Engineer: The target is a cyanovirin-N homolog from leotiomyceta.

Target sequence: MSFHVTAEDARIEVRDNRTILFARLRREDGEWNDASYELDQIIGNNDGHFQWGGQNFTETAEDIRFHPKEGAAEQPILRARLRDCNGEFHDRDVNLTEIVENVNGEFQAKF

Starting nanobody, numbered sequentially along the chain: QVQLVESGGGLVQAEGSLRLSCLVSGDTFRLGVLGWYRQAPGKQREFVARILAGGSTSYADSVRGRFTISKDNSKKTLYLQMGSLQPEDTAVYYCRLKHPGDYWGQGTQVTVSS

The two are predicted to dock like this:
Amino acid sequence: MSFHVTAEDARIEVRDNRTILFARLRREDGEWNDASYELDQIIGNNDGHFQWGGQNFTETAEDIRFHPKEGAAEQPILRARLRDCNGEFHDRDVNLTEIVENVNGEFQAKF
Amino acid sequence: QVQLVESGGGLVQAEGSLRLSCLVSGDTFRLGVLGWYRQAPGKQREFVARILAGGSTSYADSVRGRFTISKDNSKKTLYLQMGSLQPEDTAVYYCRLKHPGDYWGQGTQVTVSS
């Protein structure tokens, strides 16, 4: 199921060099489940760019923030400043609908 | 602009081996999700194998244990090592890159004779 249309109260927490996504996810039976996913298991940083299916992006990121309904299409956008191999930081974004999905009330990597 | 070019297809006897290559132009090779798909005549395109930017792999049940996906970031090349080939593996094989766009190669024909 598409994450952003079957979720409520999506938010992140950043601590201990990990970024964790939380939301209430709708199950196939119509009930809701409190779910979480450690994004660092599936998102990395390669030379200042988000890697899809990488790891540990938080360790080299600053200003990590989340916009659960960004833009006219109300997309769940993760934004951060990512460090490149020269130590310079770049403002980047990734649409979490491309990264995770809702499978019966639980987050799974979409890959 | 991203372009994907497959090579290495051909005719092979059952139980044989082939190695497919996919050369990717552009800057997103090491950032994205790379995969192989196949389409036999009259059938829908189906998933074969996937490799994440971080190196984790997954396979369709029908090829697990026989096929190996790998990549070389310095050469921007995705590979599929196909072993123990059977006639049902006959198809056009396509490579795919997603980041954020969704890009496909033109396909390479693999034909496995009995």

Analyst: All structures and changes in binding here are predictions, not measurements.

Engineer: What does Pro100→Arg in the binder's CDR3 do?

Analyst: It is computed to be strongly favorable, and this candidate becomes the reference. Like proline, arginine rests against target Trp52, but it adds a salt bridge to target Asp93 and a hydrogen bond to that residue's backbone. Its own backbone also bonds to target Glu98. These gains apparently outweigh a lost hydrogen bond from binder His99 to the backbone of target Phe50.

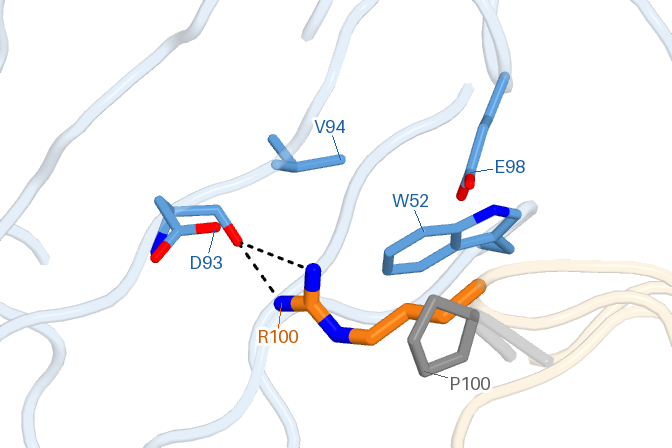
Pro100→Arg, with the old side chain gray, the new one orange, and target Trp52, Asp93 and Glu98 blue. Each close-up shows one of several predicted models, with close polar atoms joined by dashes; a bond that most other predictions lack is treated as absent in the text.

Engineer: And Ala53→Tyr in CDR2?

Analyst: The predicted effect is strongly negative. Tyrosine keeps alanine's contact with target Gln51, but backbone hydrogen bonds disappear from binder Gly54 to target Gly53 and from binder Arg100 to target Glu98. The ring probably crowds a spot where the backbones must approach closely.

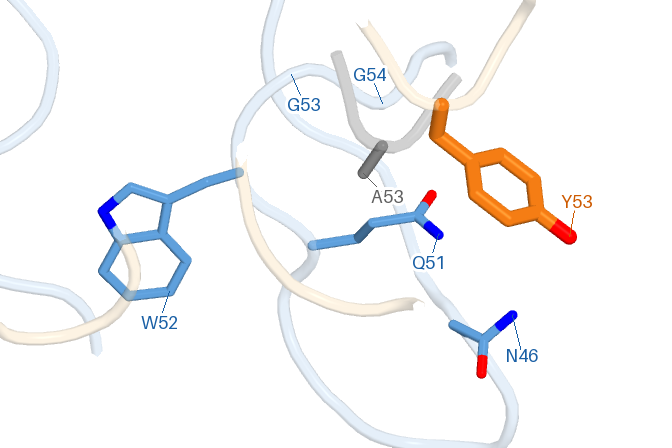
Ala53→Tyr beside target Gln51, Trp52 and Gly53.

Engineer: What about Gly32→Asp in CDR1 with Leu52→Val in CDR2?

Analyst: The pair is predicted to be very damaging. In the reference, Gly32 only grazes target Trp52, while Leu52 lies against target Gly53 and Phe111. The candidate has no reliable bound arrangement, so neither mutation can be singled out.

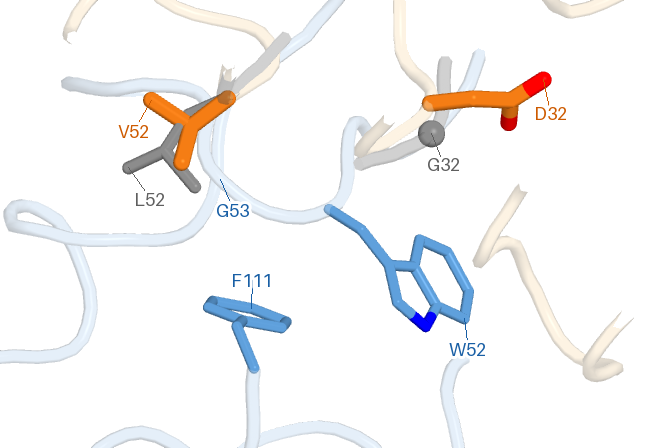
Gly32→Asp and Leu52→Val laid onto the reference pose, near target Trp52, Gly53 and Phe111.

Engineer: How does Ala53→Leu fare?

Analyst: It is computed to be highly unfavorable. Alanine sits against target Gln51, but this candidate cannot be placed with confidence. As with tyrosine, excess bulk is a plausible cause.

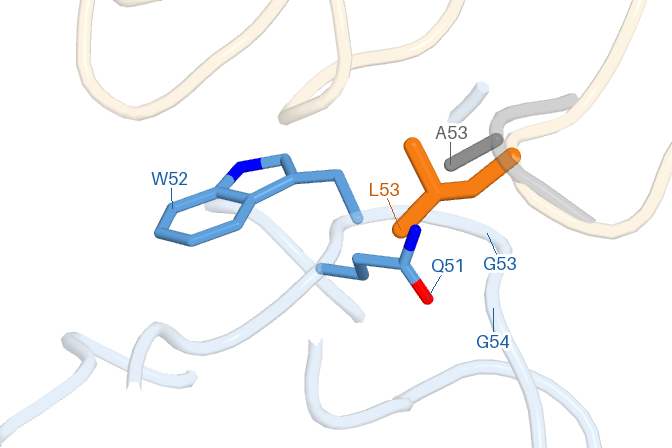
Ala53→Leu overlaid on the reference pose, with target Gln51, Trp52 and Gly53.

Engineer: Suppose Gly32→Ala comes with Gly101→Leu in CDR3?

Analyst: The predicted effect is negative. Alanine, like glycine, hardly reaches target Trp52. Gly101 brushes target Glu98, whereas leucine finds no steady partner. Binder Arg30 gains contact with target Asn46, and binder Arg100 trades its backbone hydrogen bond to Glu98 for simple packing. That trade may matter, but the mutations' effects cannot be separated.

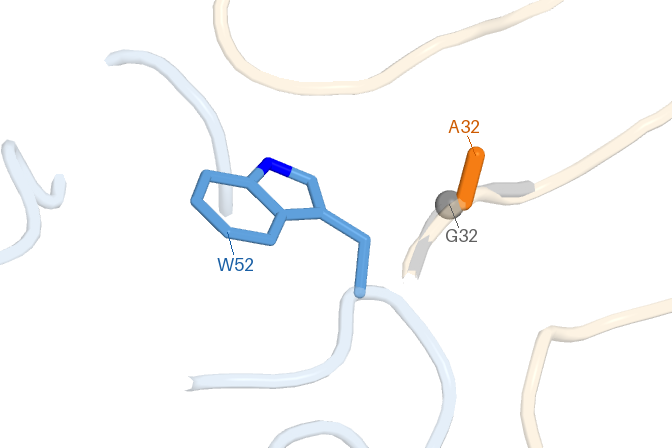
Gly32→Ala next to target Trp52.

Engineer: What happens with Leu52→Phe?

Analyst: It is predicted to be damaging. Both side chains are hydrophobic and both meet target Gly53 and Phe111, so the contacts do not explain the difference.

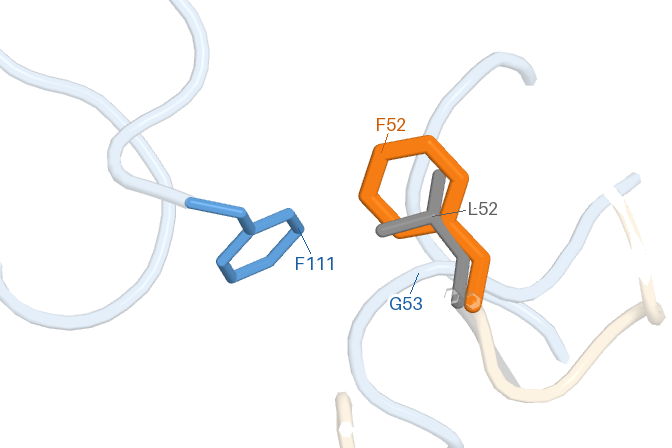
Leu52→Phe with target Gly53 and Phe111.

Engineer: And Leu31→Tyr in CDR1?

Analyst: This is computed to be unfavorable. Tyrosine retains leucine's contacts with target Asn46 and His49 and its backbone pairing with target Trp52. A backbone hydrogen bond to target Gln51 shifts from binder Arg30 to binder Ala53, and binder Lys98 and Gly101 gain contacts with target Glu98. None of that clearly accounts for the decline.

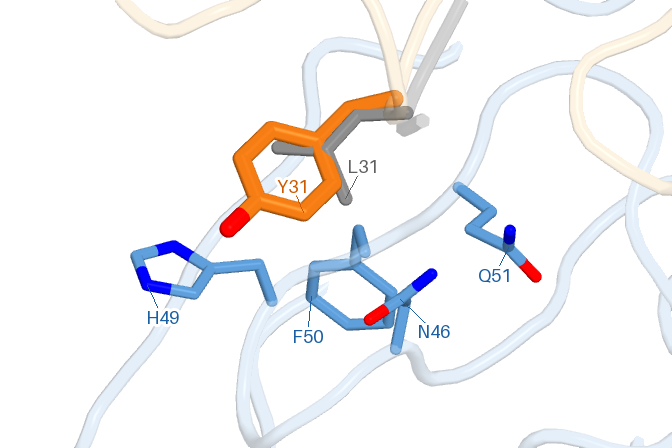
Leu31→Tyr among target Asn46, His49 and Gln51.

Engineer: What does Lys98→Phe do in CDR3?

Analyst: It is predicted to be advantageous, and it joins Arg100 in the reference. Lysine lies against target Trp52 and Phe111. Phenylalanine keeps those partners and also touches target Glu98, which gains a hydrogen bond from the backbone of binder Gly101. A nonpolar ring probably suits this aromatic patch better than a flexible, charged chain.

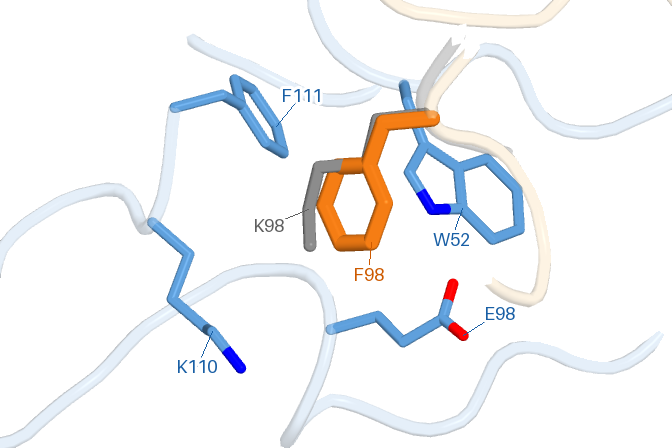
Lys98→Phe with target Trp52, Glu98 and Phe111.

Engineer: How about Gly32→Leu together with Leu52→Thr?

Analyst: The predicted effect is sharply negative, and no dependable pose emerges. The pair adds bulk where glycine skims target Trp52 and puts a smaller, polar residue where leucine meets target Gly53 and Phe111. Either could be responsible.

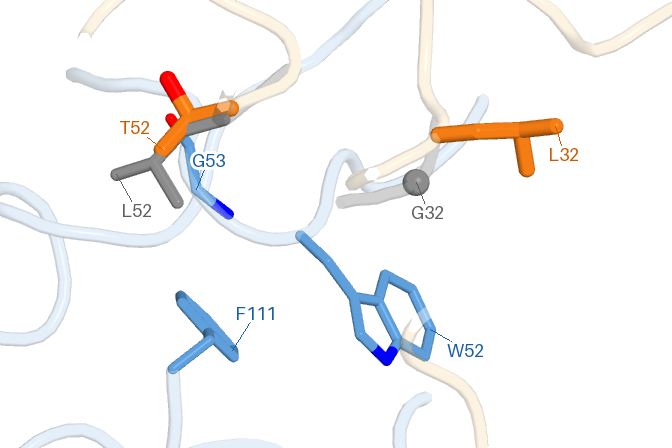
Gly32→Leu and Leu52→Thr laid onto the reference pose, near target Trp52, Gly53 and Phe111.

Engineer: And Arg50→Glu in CDR2 with Arg100→Gln?

Analyst: Together they are computed to be very unfavorable. In the reference, Arg50 only brushes target Phe111, while Arg100 forms the salt bridge to target Asp93. Removing positive charge near that acid could be costly, but the candidate's placement is uncertain and neither mutation is isolated.

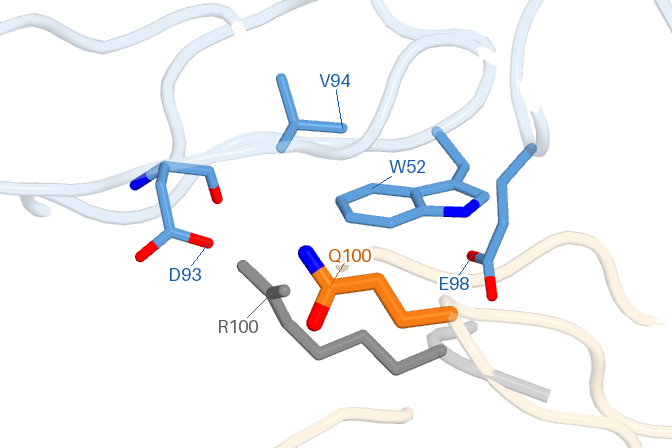
Arg100→Gln overlaid on the reference pose, with target Trp52, Asp93 and Glu98.

Engineer: What does Leu31→Tyr do now that the binder carries Phe98?

Analyst: Its predicted effect is again negative. Contacts with target Asn46, His49 and Trp52 persist, and the hydrogen bond to target Gln51 again moves from binder Arg30 to binder Ala53. The larger ring may nudge the loops, though the contacts offer no firm explanation.

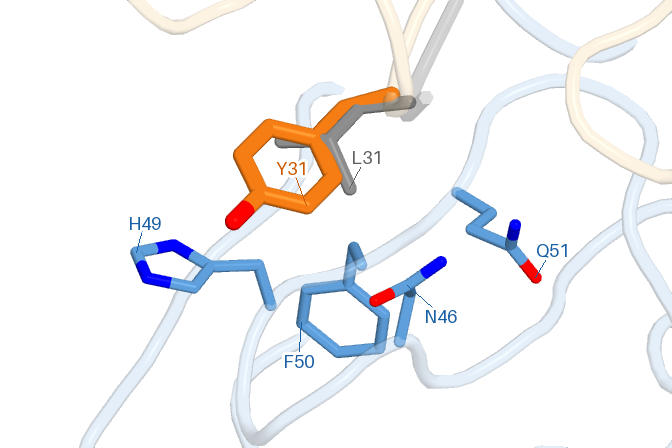
Leu31→Tyr beside target Asn46, His49 and Gln51.

Engineer: What about Gly32→Ser with Ala53→Gly?

Analyst: The pair is computed to be favorable, and both enter the reference. Serine, like the glycine it replaces, scarcely contacts target Trp52. Binder Gly53 keeps the backbone pairing with Trp52 and exchanges alanine's packing against target Gln51 for a backbone hydrogen bond. Binder Leu31 now reaches Gln51 too. Losing the methyl group may let the chains settle closer, but neither mutation can take the credit alone.

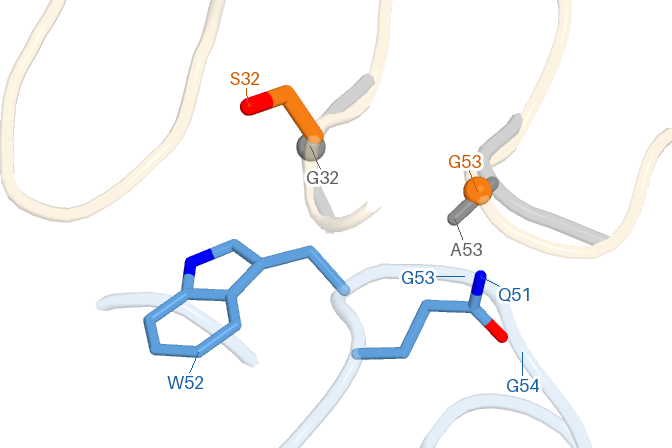
Gly32→Ser and Ala53→Gly with target Gln51, Trp52 and Gly53.

Engineer: How does Val33→Leu in CDR1 fare?

Analyst: It is predicted to be severely damaging. Leucine still meets target Trp52 and Phe111, but binder Arg100 and Gly101 lose their backbone hydrogen bonds to target Glu98. The longer side chain may push CDR3 out of position.

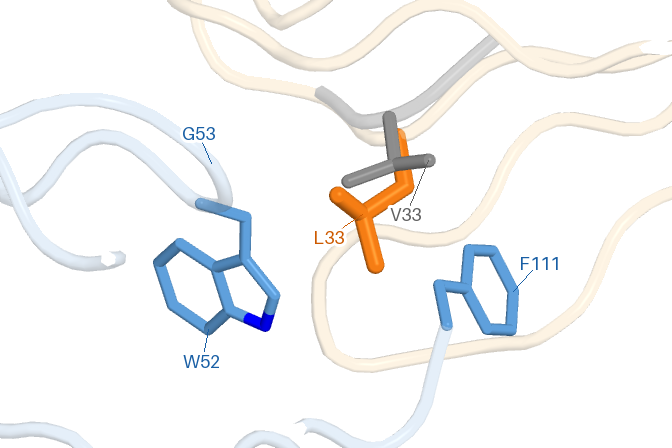
Val33→Leu near target Trp52 and Phe111.

Engineer: And Arg30→Ser in CDR1 with Arg100→His?

Analyst: The predicted effect is strongly negative. Serine keeps the backbone bond to target Gln51 but loses arginine's hydrogen bond and packing with target Asn46. Histidine stays against target Trp52 but gives up the links to target Asp93 and Glu98. Both replacements seem too short for those partners, although their shares of the loss are unknown.

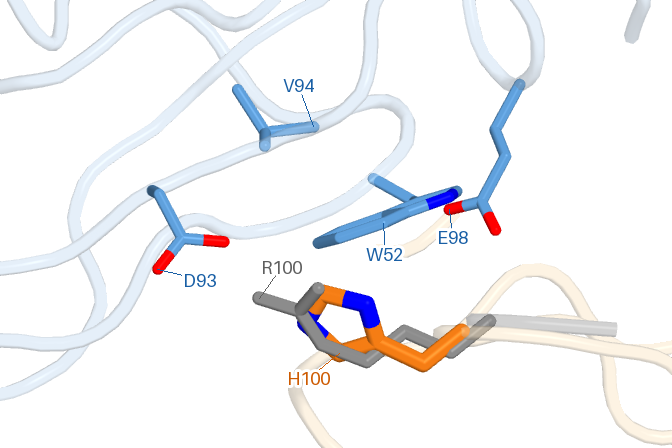
Arg100→His with target Trp52, Asp93 and Glu98.

Engineer: What happens with Val33→Ser?

Analyst: It is computed to be highly unfavorable. Serine touches target Phe111 but loses valine's contact with target Trp52. Binder Arg100 and Gly101 again lose their backbone bonds to target Glu98, with Arg100 resting against it instead. Taken with the leucine result, this suggests that the site needs a nonpolar group of about valine's size.

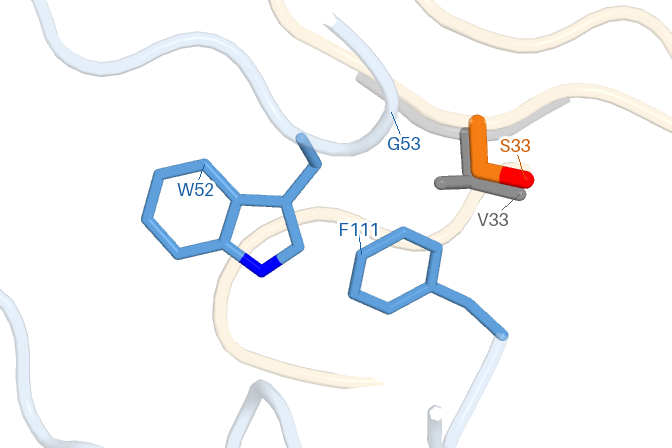
Val33→Ser near target Trp52 and Phe111.

Engineer: What about Leu52→Gly?

Analyst: That is predicted to be very damaging. Leucine's packing with target Gly53 and Phe111 gives way to faint contact with target Trp52 and Gly53. Binder Gly53 gains a backbone bond to target Gly53, but binder Phe98 and Arg100 lose contacts with target Glu98, and the salt bridge to target Asp93 breaks. Leucine may help seat the whole binder.

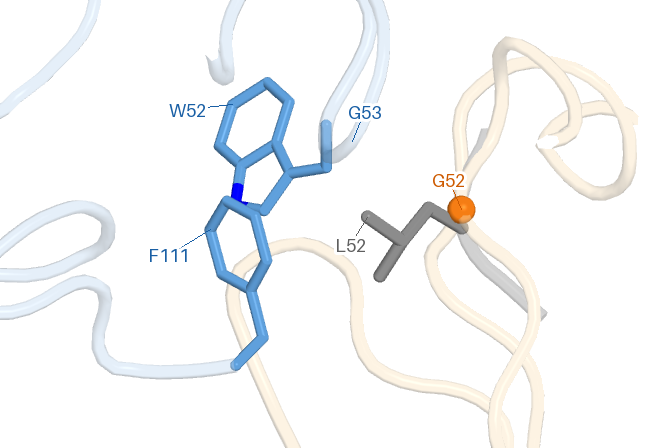
Leu52→Gly with target Trp52, Gly53 and Phe111.

Engineer: And Leu52→Ile?

Analyst: The predicted effect is heavily negative, with no trustworthy pose to show new contacts. Isoleucine matches leucine's size but branches nearer the backbone, so the fit against target Gly53 and Phe111 probably depends on shape as well as hydrophobicity.

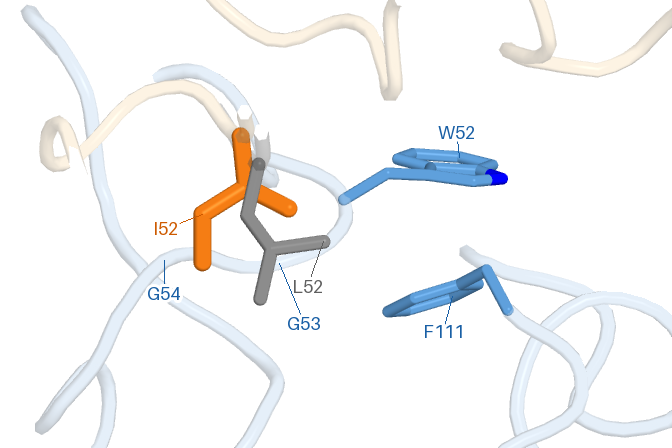
Leu52→Ile laid onto the reference pose, near target Trp52, Gly53 and Phe111.

Engineer: How does Leu31→Phe fare?

Analyst: It is computed to be strongly unfavorable. Phenylalanine preserves the contacts with target Asn46, His49 and Trp52 but loses leucine's contact with target Gln51. A new salt bridge from binder Arg30 to target Asp47 does not compensate. As with tyrosine, a rigid ring seems to fit less well than leucine.

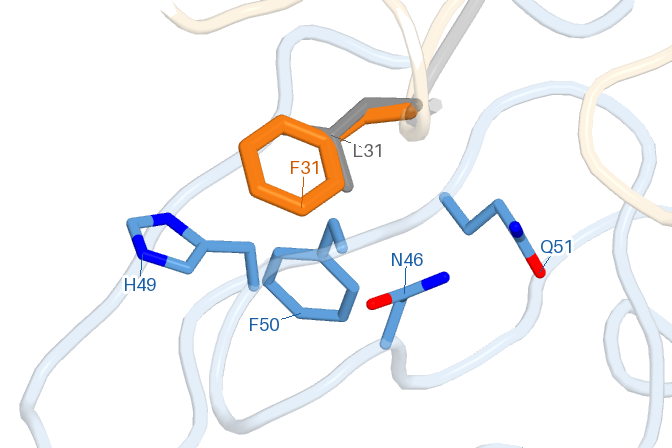
Leu31→Phe among target Asn46, His49 and Gln51.

Engineer: What does Arg100→Thr do?

Analyst: It is predicted to be severely damaging. Threonine only grazes target Trp52 and Glu98, the interactions with target Asp93 vanish, and the backbone bonds from binder positions 100 and 101 to Glu98 are lost. This single mutation supports the idea that arginine's reach and charge matter here.

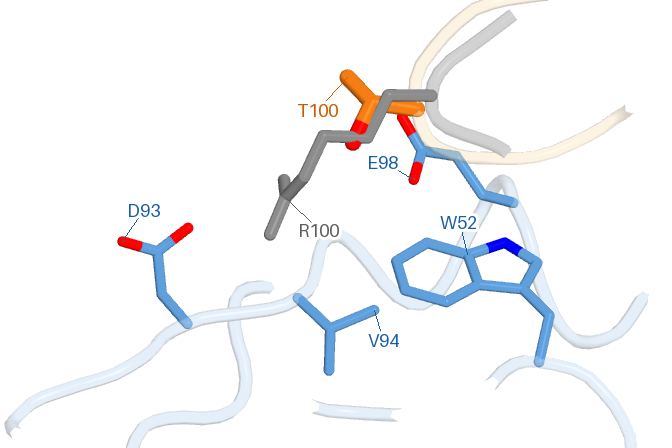
Arg100→Thr with target Trp52, Asp93 and Glu98.

Engineer: Which candidate is best overall?

Analyst: The one carrying Gly32→Ser, Ala53→Gly, Lys98→Phe and Pro100→Arg. It is computed to be far more favorable than the start, and its interface is predicted with confidence.

Final sequence: QVQLVESGGGLVQAEGSLRLSCLVSGDTFRLSVLGWYRQAPGKQREFVARILGGGSTSYADSVRGRFTISKDNSKKTLYLQMGSLQPEDTAVYYCRLFHRGDYWGQGTQVTVSS

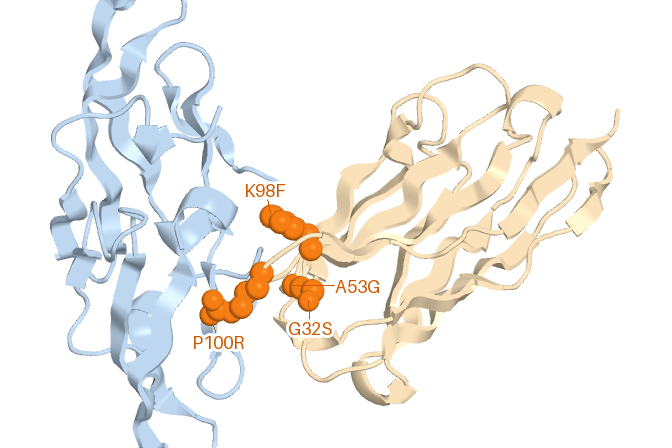
The final complex, with the target pale blue, the binder pale orange and side chains that differ from the start as orange spheres.

Engineer: So what does this target want from a binder?

Analyst: The predictions favor closely fitted nonpolar side chains around target Trp52 and Phe111: valine at binder position 33, leucine at 52 and phenylalanine at 98. They favor arginine at binder position 100, long enough to lie along Trp52 and pair its charge with target Asp93, while the CDR3 backbone bonds to target Glu98.

Along target residues 51 to 53, they favor close backbone hydrogen bonding, supplied by binder Arg30, Leu31, Gly53 and Gly54. Binder position 53 is best kept small, with glycine favored in combination with Ser32.

They argue against aromatic rings at binder position 31, bulk at 53 and shorter, uncharged residues at 100. At binder positions 33 and 52, even conservative substitutions are predicted to be very damaging.